# Designing a minibinder against adenine phosphoribosyltransferase

The target is adenine phosphoribosyltransferase, the salvage enzyme that converts adenine to AMP. The site is formed mostly by loops and strands, with a mix of aromatic, aliphatic and charged side chains.

Target sequence: MDLNDYVTAVEDFPITGVSFKDITPMLAAPAAFDHSVELLCQTARTLGGDKIAAFDARGFLWAAPMAVRLRLPLVPIRKKGKLPRATSSTSYKGEYGTETVEMHTDAIASGERILLVDDVIATGESMRAGAKLVEELGGTVTACLAVIELTYLGAQDLLKDLRVDSLLRY

Starting binder, 69 residues in four helices: DTDDEIIEFLLRRFGVDLDDEKIKKLFRRRIRAIRKRYGNDSSTNERIIIYALTYRDGVKELIEEVRQQ

Backbone model:
């Protein structure tokens, strides 16, 4: 099975000259979705990890079935104000202002190894923020895992100290 | 032209009138800052869009601040 067949390039969207990579055909094809989850699980088994942490909302789509198959805890990382109970938070600033993401203060024990999971790595900002949250709670990031990596956006520089594995690279 | 196309997309995405000159000026300044750092190639055009969607709450706050001025 070639997972590239389940990603649609939408040309000139949202503007002229941009080729948007639409991953929704993979979700709509049960065999392809199952295969993508299994490939991520194989990488996770090889690298090891105590927990999976994933980014709301599309990261959950792959991380939840991975956590079930691997029998690992799933830790949600969400935008500020979305989680109940005590949270640890981190902010990242850019030209468009500040974003803040949160994780429960009790989600990570010191010394735990964490797999970060999202559907797409584009600029790497979310993965860098997730790594910071994990490290602030005393954990370490085993790897950043994604279905798609948009390599031309330079996440490799922002994430150079972390292992990054992706199923499809564009 | 390309910046104008990006600004129109952002105005529509954030529910802002296409003739709101204050918000257009806001977006133009932020796009210019990104281009100063990353250049003017096609990957930068995509980055500008992705950043606005990644920093959605930041964008909304900036729009509200400009409207209160």
């Amino acid at each position: 099975m070639d997972l590239n067949d389940y990603v649609t390039a939408v040309e000139d969207f949202p503007i002229t000259g941009v080729s948007f990579k639409d991953i929704t055909p993979m979700l709509a094809a049960p065999a392809a979705f199952d295969h993508s989850v299994e490939l991520l699980c194989q990488t996770a088994r090889t690298l090891g990890g105590d927990k999976i942490a994933a980014f709301d909302a599309r990261g959950f789509l792959w991380a939840a079935p991975m956590a079930v198959r691997l029998r690992l805890p799933l830790v949600p990382i969400r935008k500020k104000g979305k989680l109940p109970r005590a949270t640890s938070s981190t902010s990242y600033k850019g030209e468009y202002g500040t974003e803040t993401v949160e994780m429960h203060t009790d989600a990570i024990a010191s010394g735990e190894r964490i797999l970060l999971v999202d559907d797409v790595i584009a600029t790497g900002e979310s993965m860098r923020a997730g790594a910071k949250l994990v490290e602030e709670l005393g954990g370490t990031v085993t790897a950043c895992l994604a279905v798609i990596e948009l390599t031309y956006l330079g996440a490799q520089d922002l994430l150079k100290d972390l292992r990054v594995d992706s199923l499809l690279r564009y | 032209d390309t910046d104008d196309e990006i600004i129109e997309f952002l105005l529509r995405r954030f529910g802002v009138d296409l003739d709101d000159e204050k918000i257009k000026k806001l977006f133009r300044r932020r796009i210019r800052a990104i281009r100063k750092r990353y250049g003017n190639d096609s990957s930068t055009n995509e980055r500008i869009i992705i950043y606005a969607l990644t920093y959605r709450d930041g964008v909304k706050e900036l729009i509200e601040e400009v409207r209160q001025q």

All structures and binding changes here are computed predictions, with nothing measured in the lab. Substitutions are always in the binder, and each mutant is compared with the parent sequence, meaning the best design up to that point.

## The flanking helices and helix 3

One would expect the E5->T, L10->W, D57->K mutant to bind far more weakly than the parent sequence. In the parent, E5 in helix 1 hydrogen-bonds to target T16, L10 grazes target Y96, and D57 in helix 4 sits by target E99. Lysine ought to relieve that like-charge pairing, but the mutant has no reliable pose to show what happens.

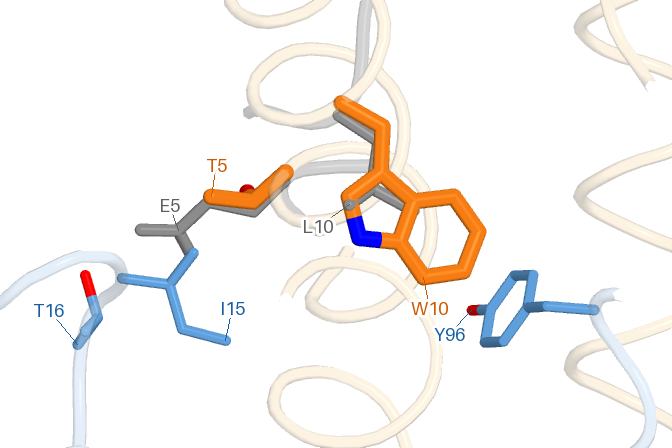
E5->T and L10->W overlaid on the parent pose near target I15, T16 and Y96, with old side chains gray, new ones orange and target residues blue. Throughout, dashed lines are the polar contacts of just the one model drawn; the text goes by what most predictions agree on, which may be fewer bonds.

After F27->I, R37->N, R47->A and L62->M, the binder is predicted to hold on much more loosely, and its placement becomes uncertain. F27 and R37 in helix 2 make only glancing contacts, while L62 in helix 4 leans on target Y96. R47 in helix 3 hydrogen-bonds to the backbone of target L153, which alanine's side chain cannot do, making it a plausible suspect.

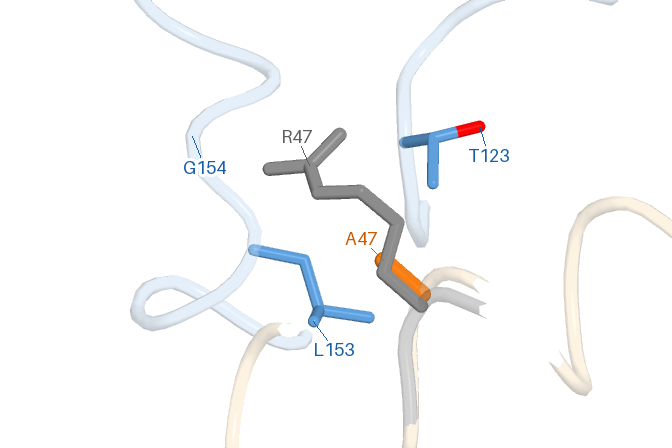
R47->A overlaid on the parent pose near target T123, L153 and G154.

With T2->V and L53->Y in place, predicted binding is stronger, and this mutant becomes the parent sequence. Position 2 only brushes target I15 either way. Position 53 in helix 3 gains a backbone hydrogen bond with target K79, and binder R37 forms a salt bridge with target E95. The benefit may come from a small reseating of the binder.

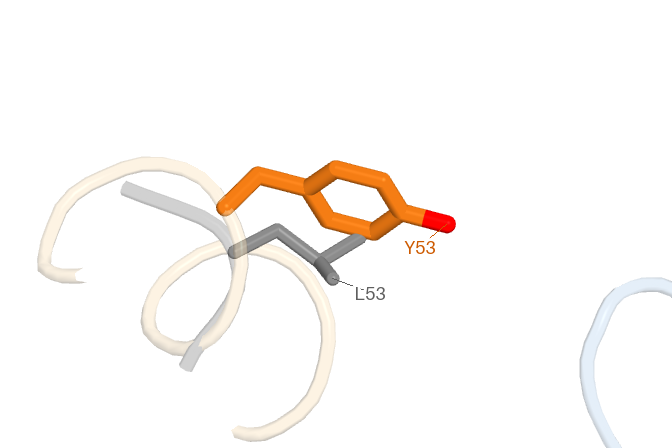
L53->Y, with no target residue close enough to be drawn.

The E5->D, A33->M, A52->G, G58->V mutant should bind far more weakly than its parent, and it has no convincing pose. In the parent, G58 pairs its backbone with target T98, where a branched valine may not fit. Methionine could also crowd target E95, which A33 touches, and glycine could loosen helix 3.

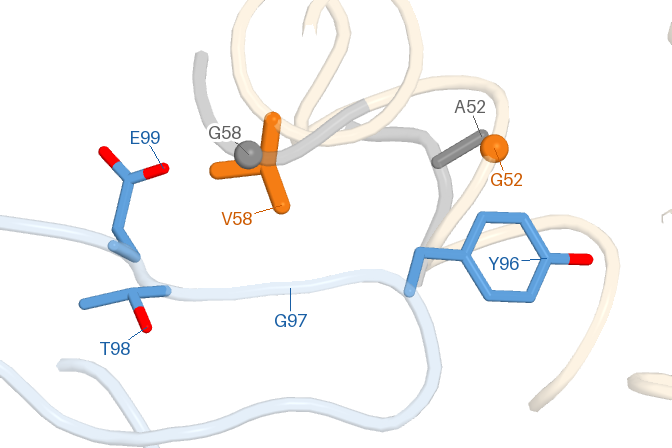
G58->V and A52->G near target Y96, G97, T98 and E99.

## Around the target's E95 and Y96

After E5->Q, Y51->A and R56->P, the modelled grip is much looser. Q5 keeps the hydrogen bonds to target T16. A51 in helix 3 gives up the tyrosine's contacts with target T123 and E125, resting on target E95 and Y96. P56 loses a backbone hydrogen bond with target E99, consistent with proline having no amide hydrogen to donate.

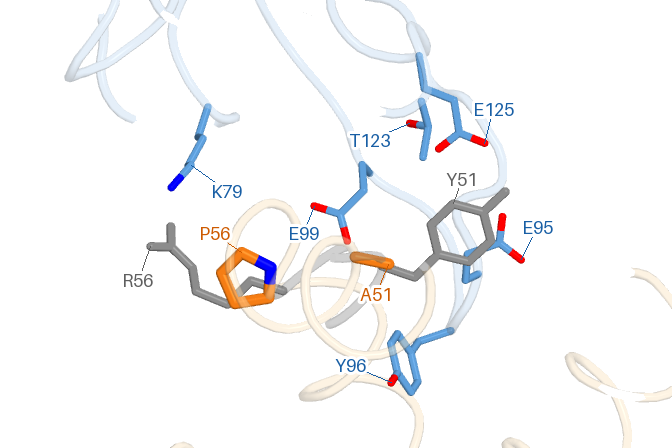
Y51->A and R56->P near target K79, E95, Y96, E99, T123 and E125.

With Y51->A, Y55->Q and G58->A, computed binding is stronger, and all three carry forward. Y55, in the loop after helix 3, lay against target residues Y92 to G94 and Y96. Glutamine instead hydrogen-bonds to target E95 and to the backbone of that residue and target Y96, a good match for an exposed loop. A58 packs against target Y96 and G97, and binder R47 gains a salt bridge to target E95. Since Y51->A works in this company, proline looks the likelier problem in the previous mutant.

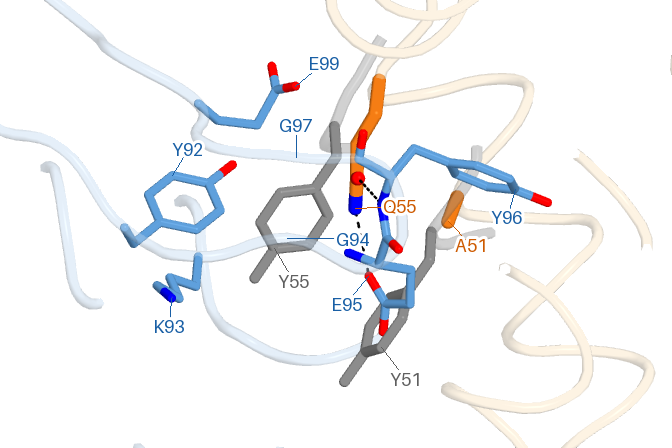
Y55->Q and Y51->A near target Y92, G94, E95, Y96 and E99.

One would expect F9->S, L10->F, R30->H and A51->N together to weaken binding greatly. No dependable pose emerges. Serine removes the ring that covers target P14, and the other substitutions all alter residues touching target Y96, so the blame could lie in either place.

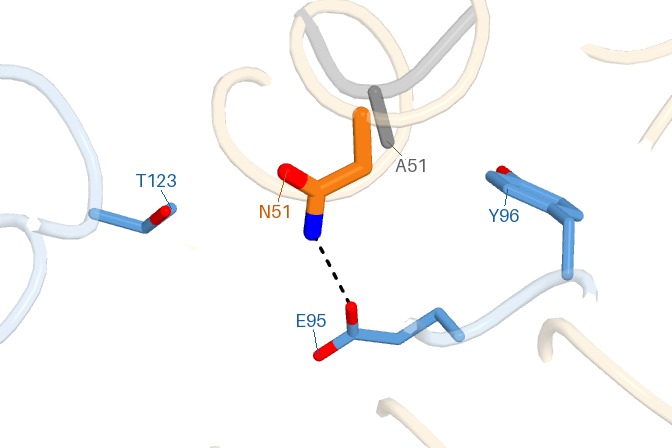
A51->N near target E95, Y96 and T123.

After E5->D, I48->L and L62->A, the binder is predicted to hold on about as tightly, so the parent sequence stays. The shorter D5 no longer hydrogen-bonds to target T16, and A62 nearly loses target Y96. L48 keeps its backbone hydrogen bond with that tyrosine and now packs against it too, which may compensate.

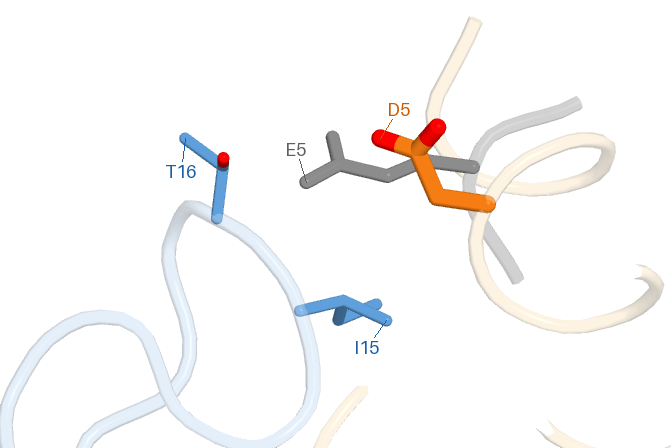
E5->D near target I15 and T16.

With I6->A and R47->E, predicted binding is far weaker, with no trustworthy pose. Glutamate puts a negative charge where R47 paired with target E95, and alanine trims the hydrophobic contact with target I15. Charge repulsion is an attractive explanation, although neither change is tested alone.

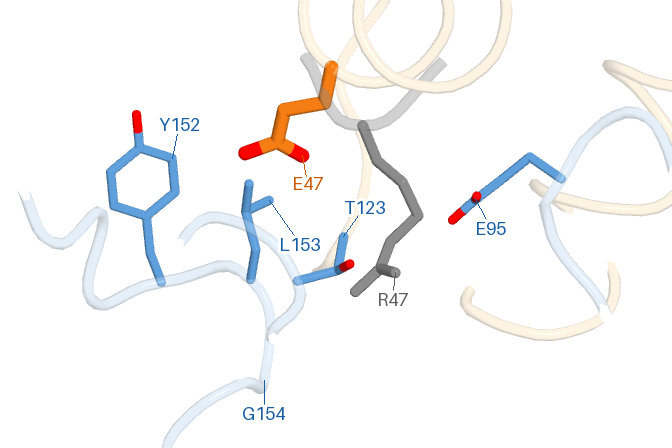
R47->E overlaid on the parent pose near target E95, T123 and L153.

The R47->K, Q55->V, L62->V mutant is also expected to bind much more weakly, and cannot be placed reliably. Lysine keeps the charge but may not reach both target E95 and the target L153 backbone as arginine does. Valine at 55 has no side-chain group to replace glutamine's hydrogen bonds.

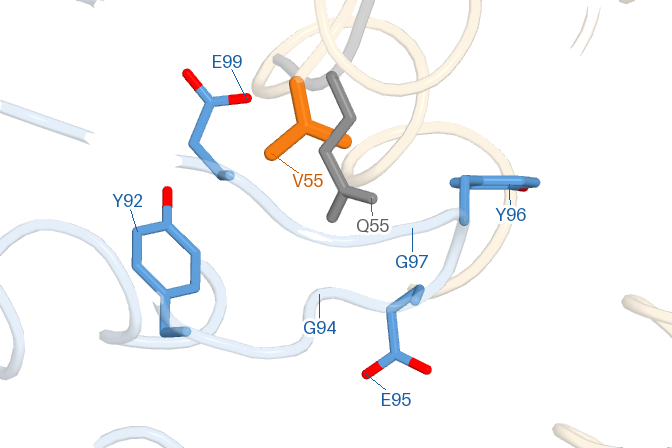
Q55->V near target G94, E95, Y96 and E99.

## Helix 3 against the target's F20 and Y152

After F9->W, R30->K, E46->A and Y53->Q, the modelled hold is about as tight as the parent's, and nothing is carried forward. A46 loses the hydrogen bond to target Y152, Q53 leaves target F20, and K30 drifts from target Y96. W9 covers both target P14 and I15, possibly offsetting those losses.

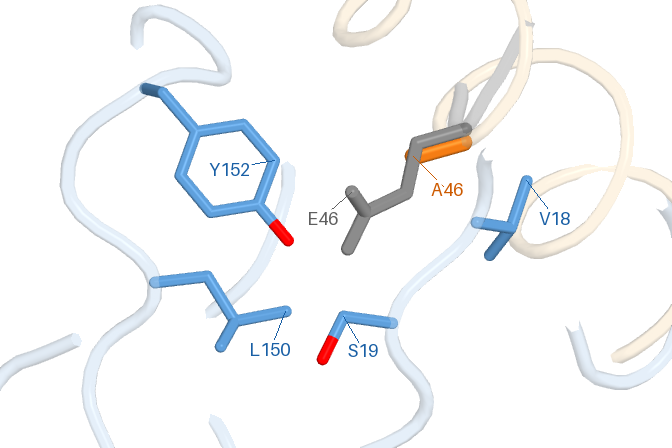
E46->A near target V18, S19, L150 and Y152.

With E46->R, I49->V, A51->V and Y53->M, computed binding is far weaker. R46 trades the hydrogen bond to target Y152 for packing, while the other new side chains keep their predecessors' partners. Elsewhere, binder Q55 loses a hydrogen bond to target E95 and binder I50 leaves target A122. A bulkier residue at 51 might displace the helix, but the contacts do not clearly explain so large a drop.

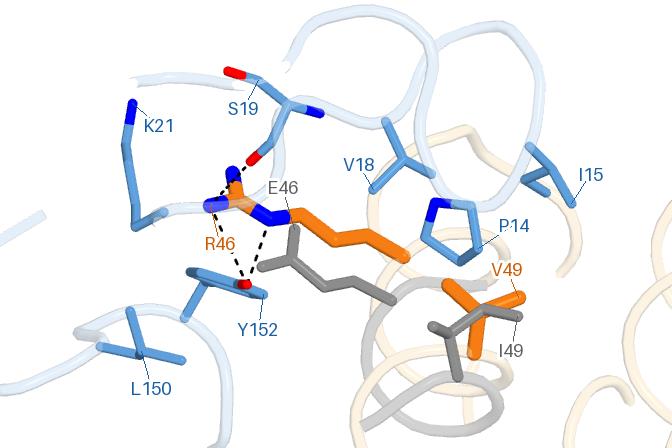
E46->R and I49->V near target P14, I15, V18 and Y152.

One would expect the E5->D, L10->V, E46->D, A51->G mutant to bind far more weakly, and its pose is unresolved. Every side chain gets shorter, potentially pulling back from target T16, Y96 and Y152 at once. Glycine may also destabilize helix 3.

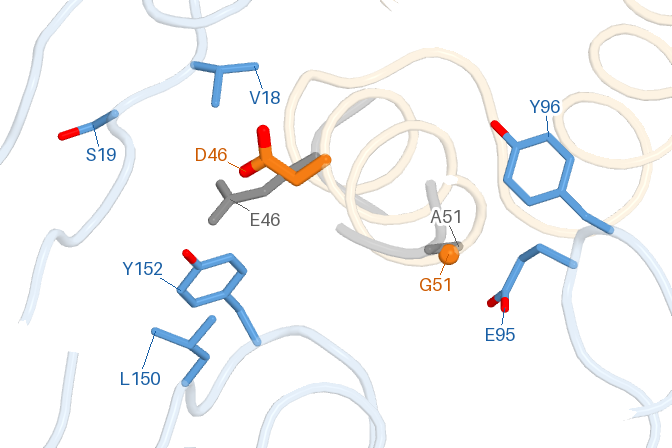
E46->D and A51->G overlaid on the parent pose near target V18, E95, Y96 and Y152.

After E5->Q, L26->A, E46->V and I50->Y, the binder is predicted to hold on more tightly, giving a new parent sequence. I50 packed only against target A122, whereas tyrosine also reaches target F20 and L150 and hydrogen-bonds to the target K21 backbone. V46 swaps its hydrogen bond for nonpolar contact with target V18 and Y152. Q5 preserves the old contacts and A26 has no lasting ones, so better filling of this hydrophobic patch is the likeliest reason.

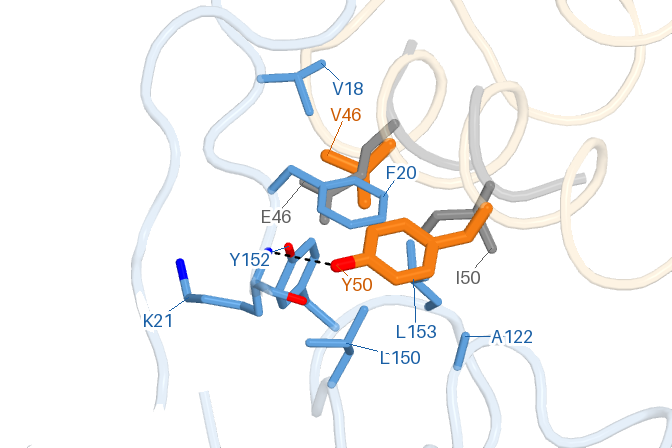
E46->V and I50->Y near target V18, F20, K21, A122, L150 and Y152.

With R30->S, I48->G, A52->L and Y53->I, predicted binding is much weaker and the pose is in doubt. In the parent, positions 30, 48 and 52 all touch target Y96, and Y53 meets target F20. Removing bulk at two of the positions around target Y96 and adding it at another probably spoils the fit.

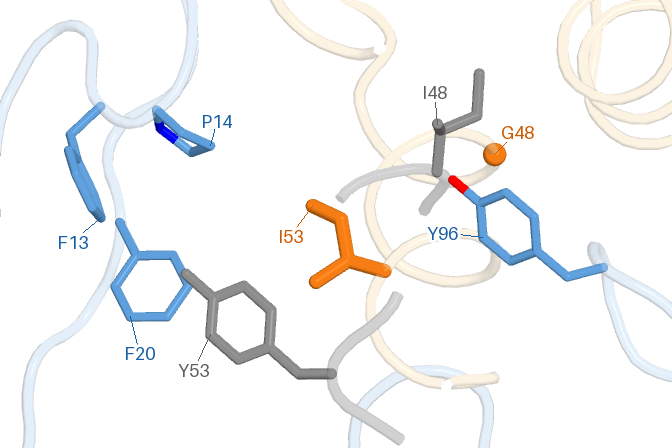
Y53->I and I48->G overlaid on the parent pose near target F13, P14, F20 and Y96.

The F9->W, A51->S mutant should bind more weakly than its parent. W9 still covers target P14, and S51 even adds a hydrogen bond to target E95, so the contacts do not explain the loss. Tryptophan was tolerated earlier, which tentatively points to serine, perhaps through the cost of burying its hydroxyl.

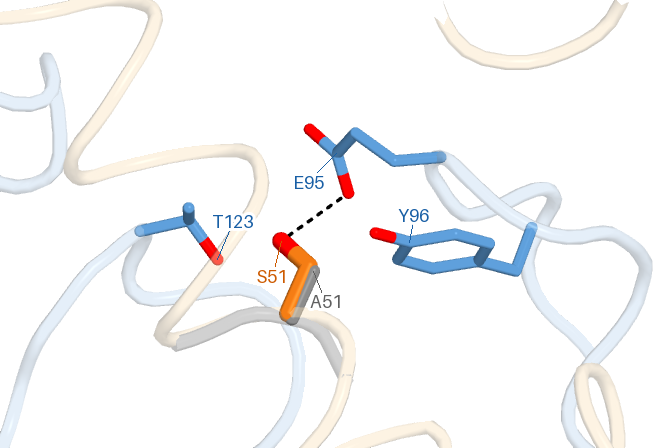
A51->S near target E95, Y96 and T123.

After L18->E, S43->A and T54->D, the modelled hold is tighter, and all three join the parent sequence. Loop residue 18 stays clear of the target, A43 touches target Y152 as serine did, and D54 keeps the backbone hydrogen bond with target K79. With so little change in contacts, the cause is unclear. A negative charge near that lysine could help, as could alanine's preference for helices.

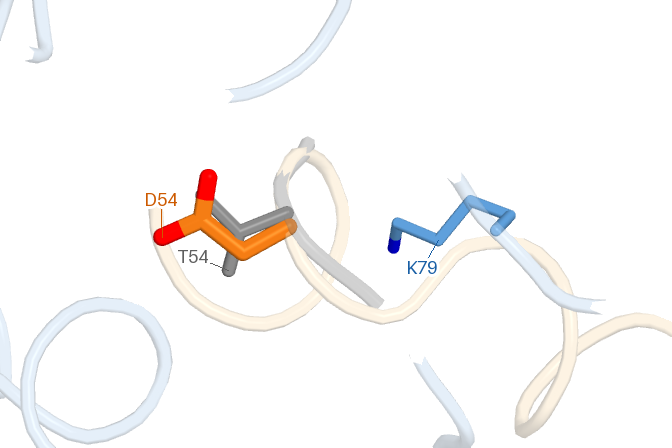
T54->D near target K79.

With Q5->L, V46->W, R47->Y and D54->Q, predicted binding is far weaker, so the parent sequence stands. L5 loses the hydrogen bonds to target T16, while Q54 keeps its backbone contact. Y47 replaces the salt bridge to target E95 with a neutral hydrogen bond and loses the bond to the target L153 backbone. W46 moves onto target F20 as binder Y50 leaves it, suggesting that the two rings compete for space.

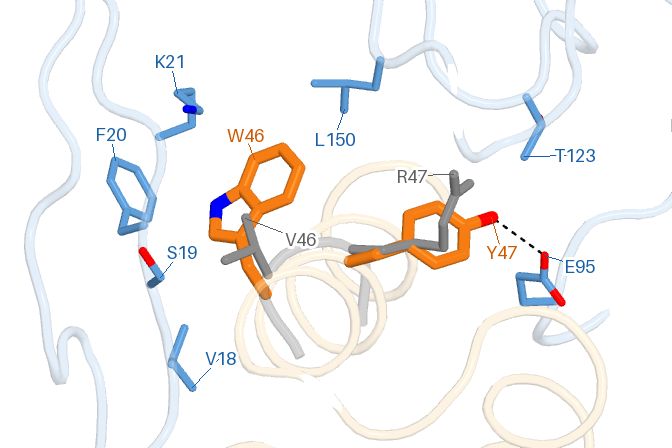
V46->W and R47->Y near target V18, F20, E95, T123 and L150, with the old binder overlaid on the new pose.

## What this target wants from a binder

The best design is the mutant that introduces L18->E, S43->A and T54->D. It has a confidently modelled interface and is predicted to bind far more tightly than the starting binder.

Final sequence: DVDDQIIEFLLRRFGVDEDDEKIKKAFRRRIRAIRKRYGNDSATNVRIIYAAYDQRDAVKELIEEVRQQ

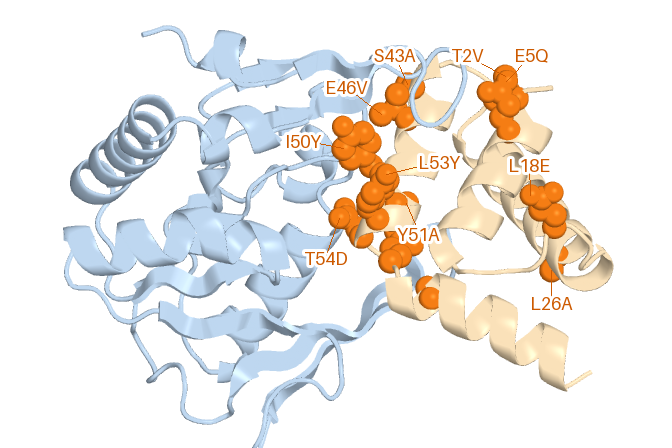
The final complex, with the target pale blue, the binder pale orange and side chains that differ from the start as orange spheres.

Substitutions always came in groups, so individual preferences are inferences. The predictions favor an interface centered on helix 3, with arginine at 47 linking target E95 and L153. Every mutant that replaces it fares far worse. They also favor tyrosine at 50 and a compact valine at 46 against the target's hydrophobic patch of V18, F20, L150 and Y152.

Around target Y96, the models prefer alanines at 51, 52 and 58, supported by binder L10, R30 and I34, with glutamine at 55 hydrogen-bonding to the target's loop. Helix 1 does well with I6 and an aromatic residue at 9 against target I15 and P14, plus glutamine or glutamate at 5 to reach target T16.

The predictions argue against glycine at 48, 51 or 52, proline at 56, valine at 55 or 58, and tryptophan at 46 beside Y50.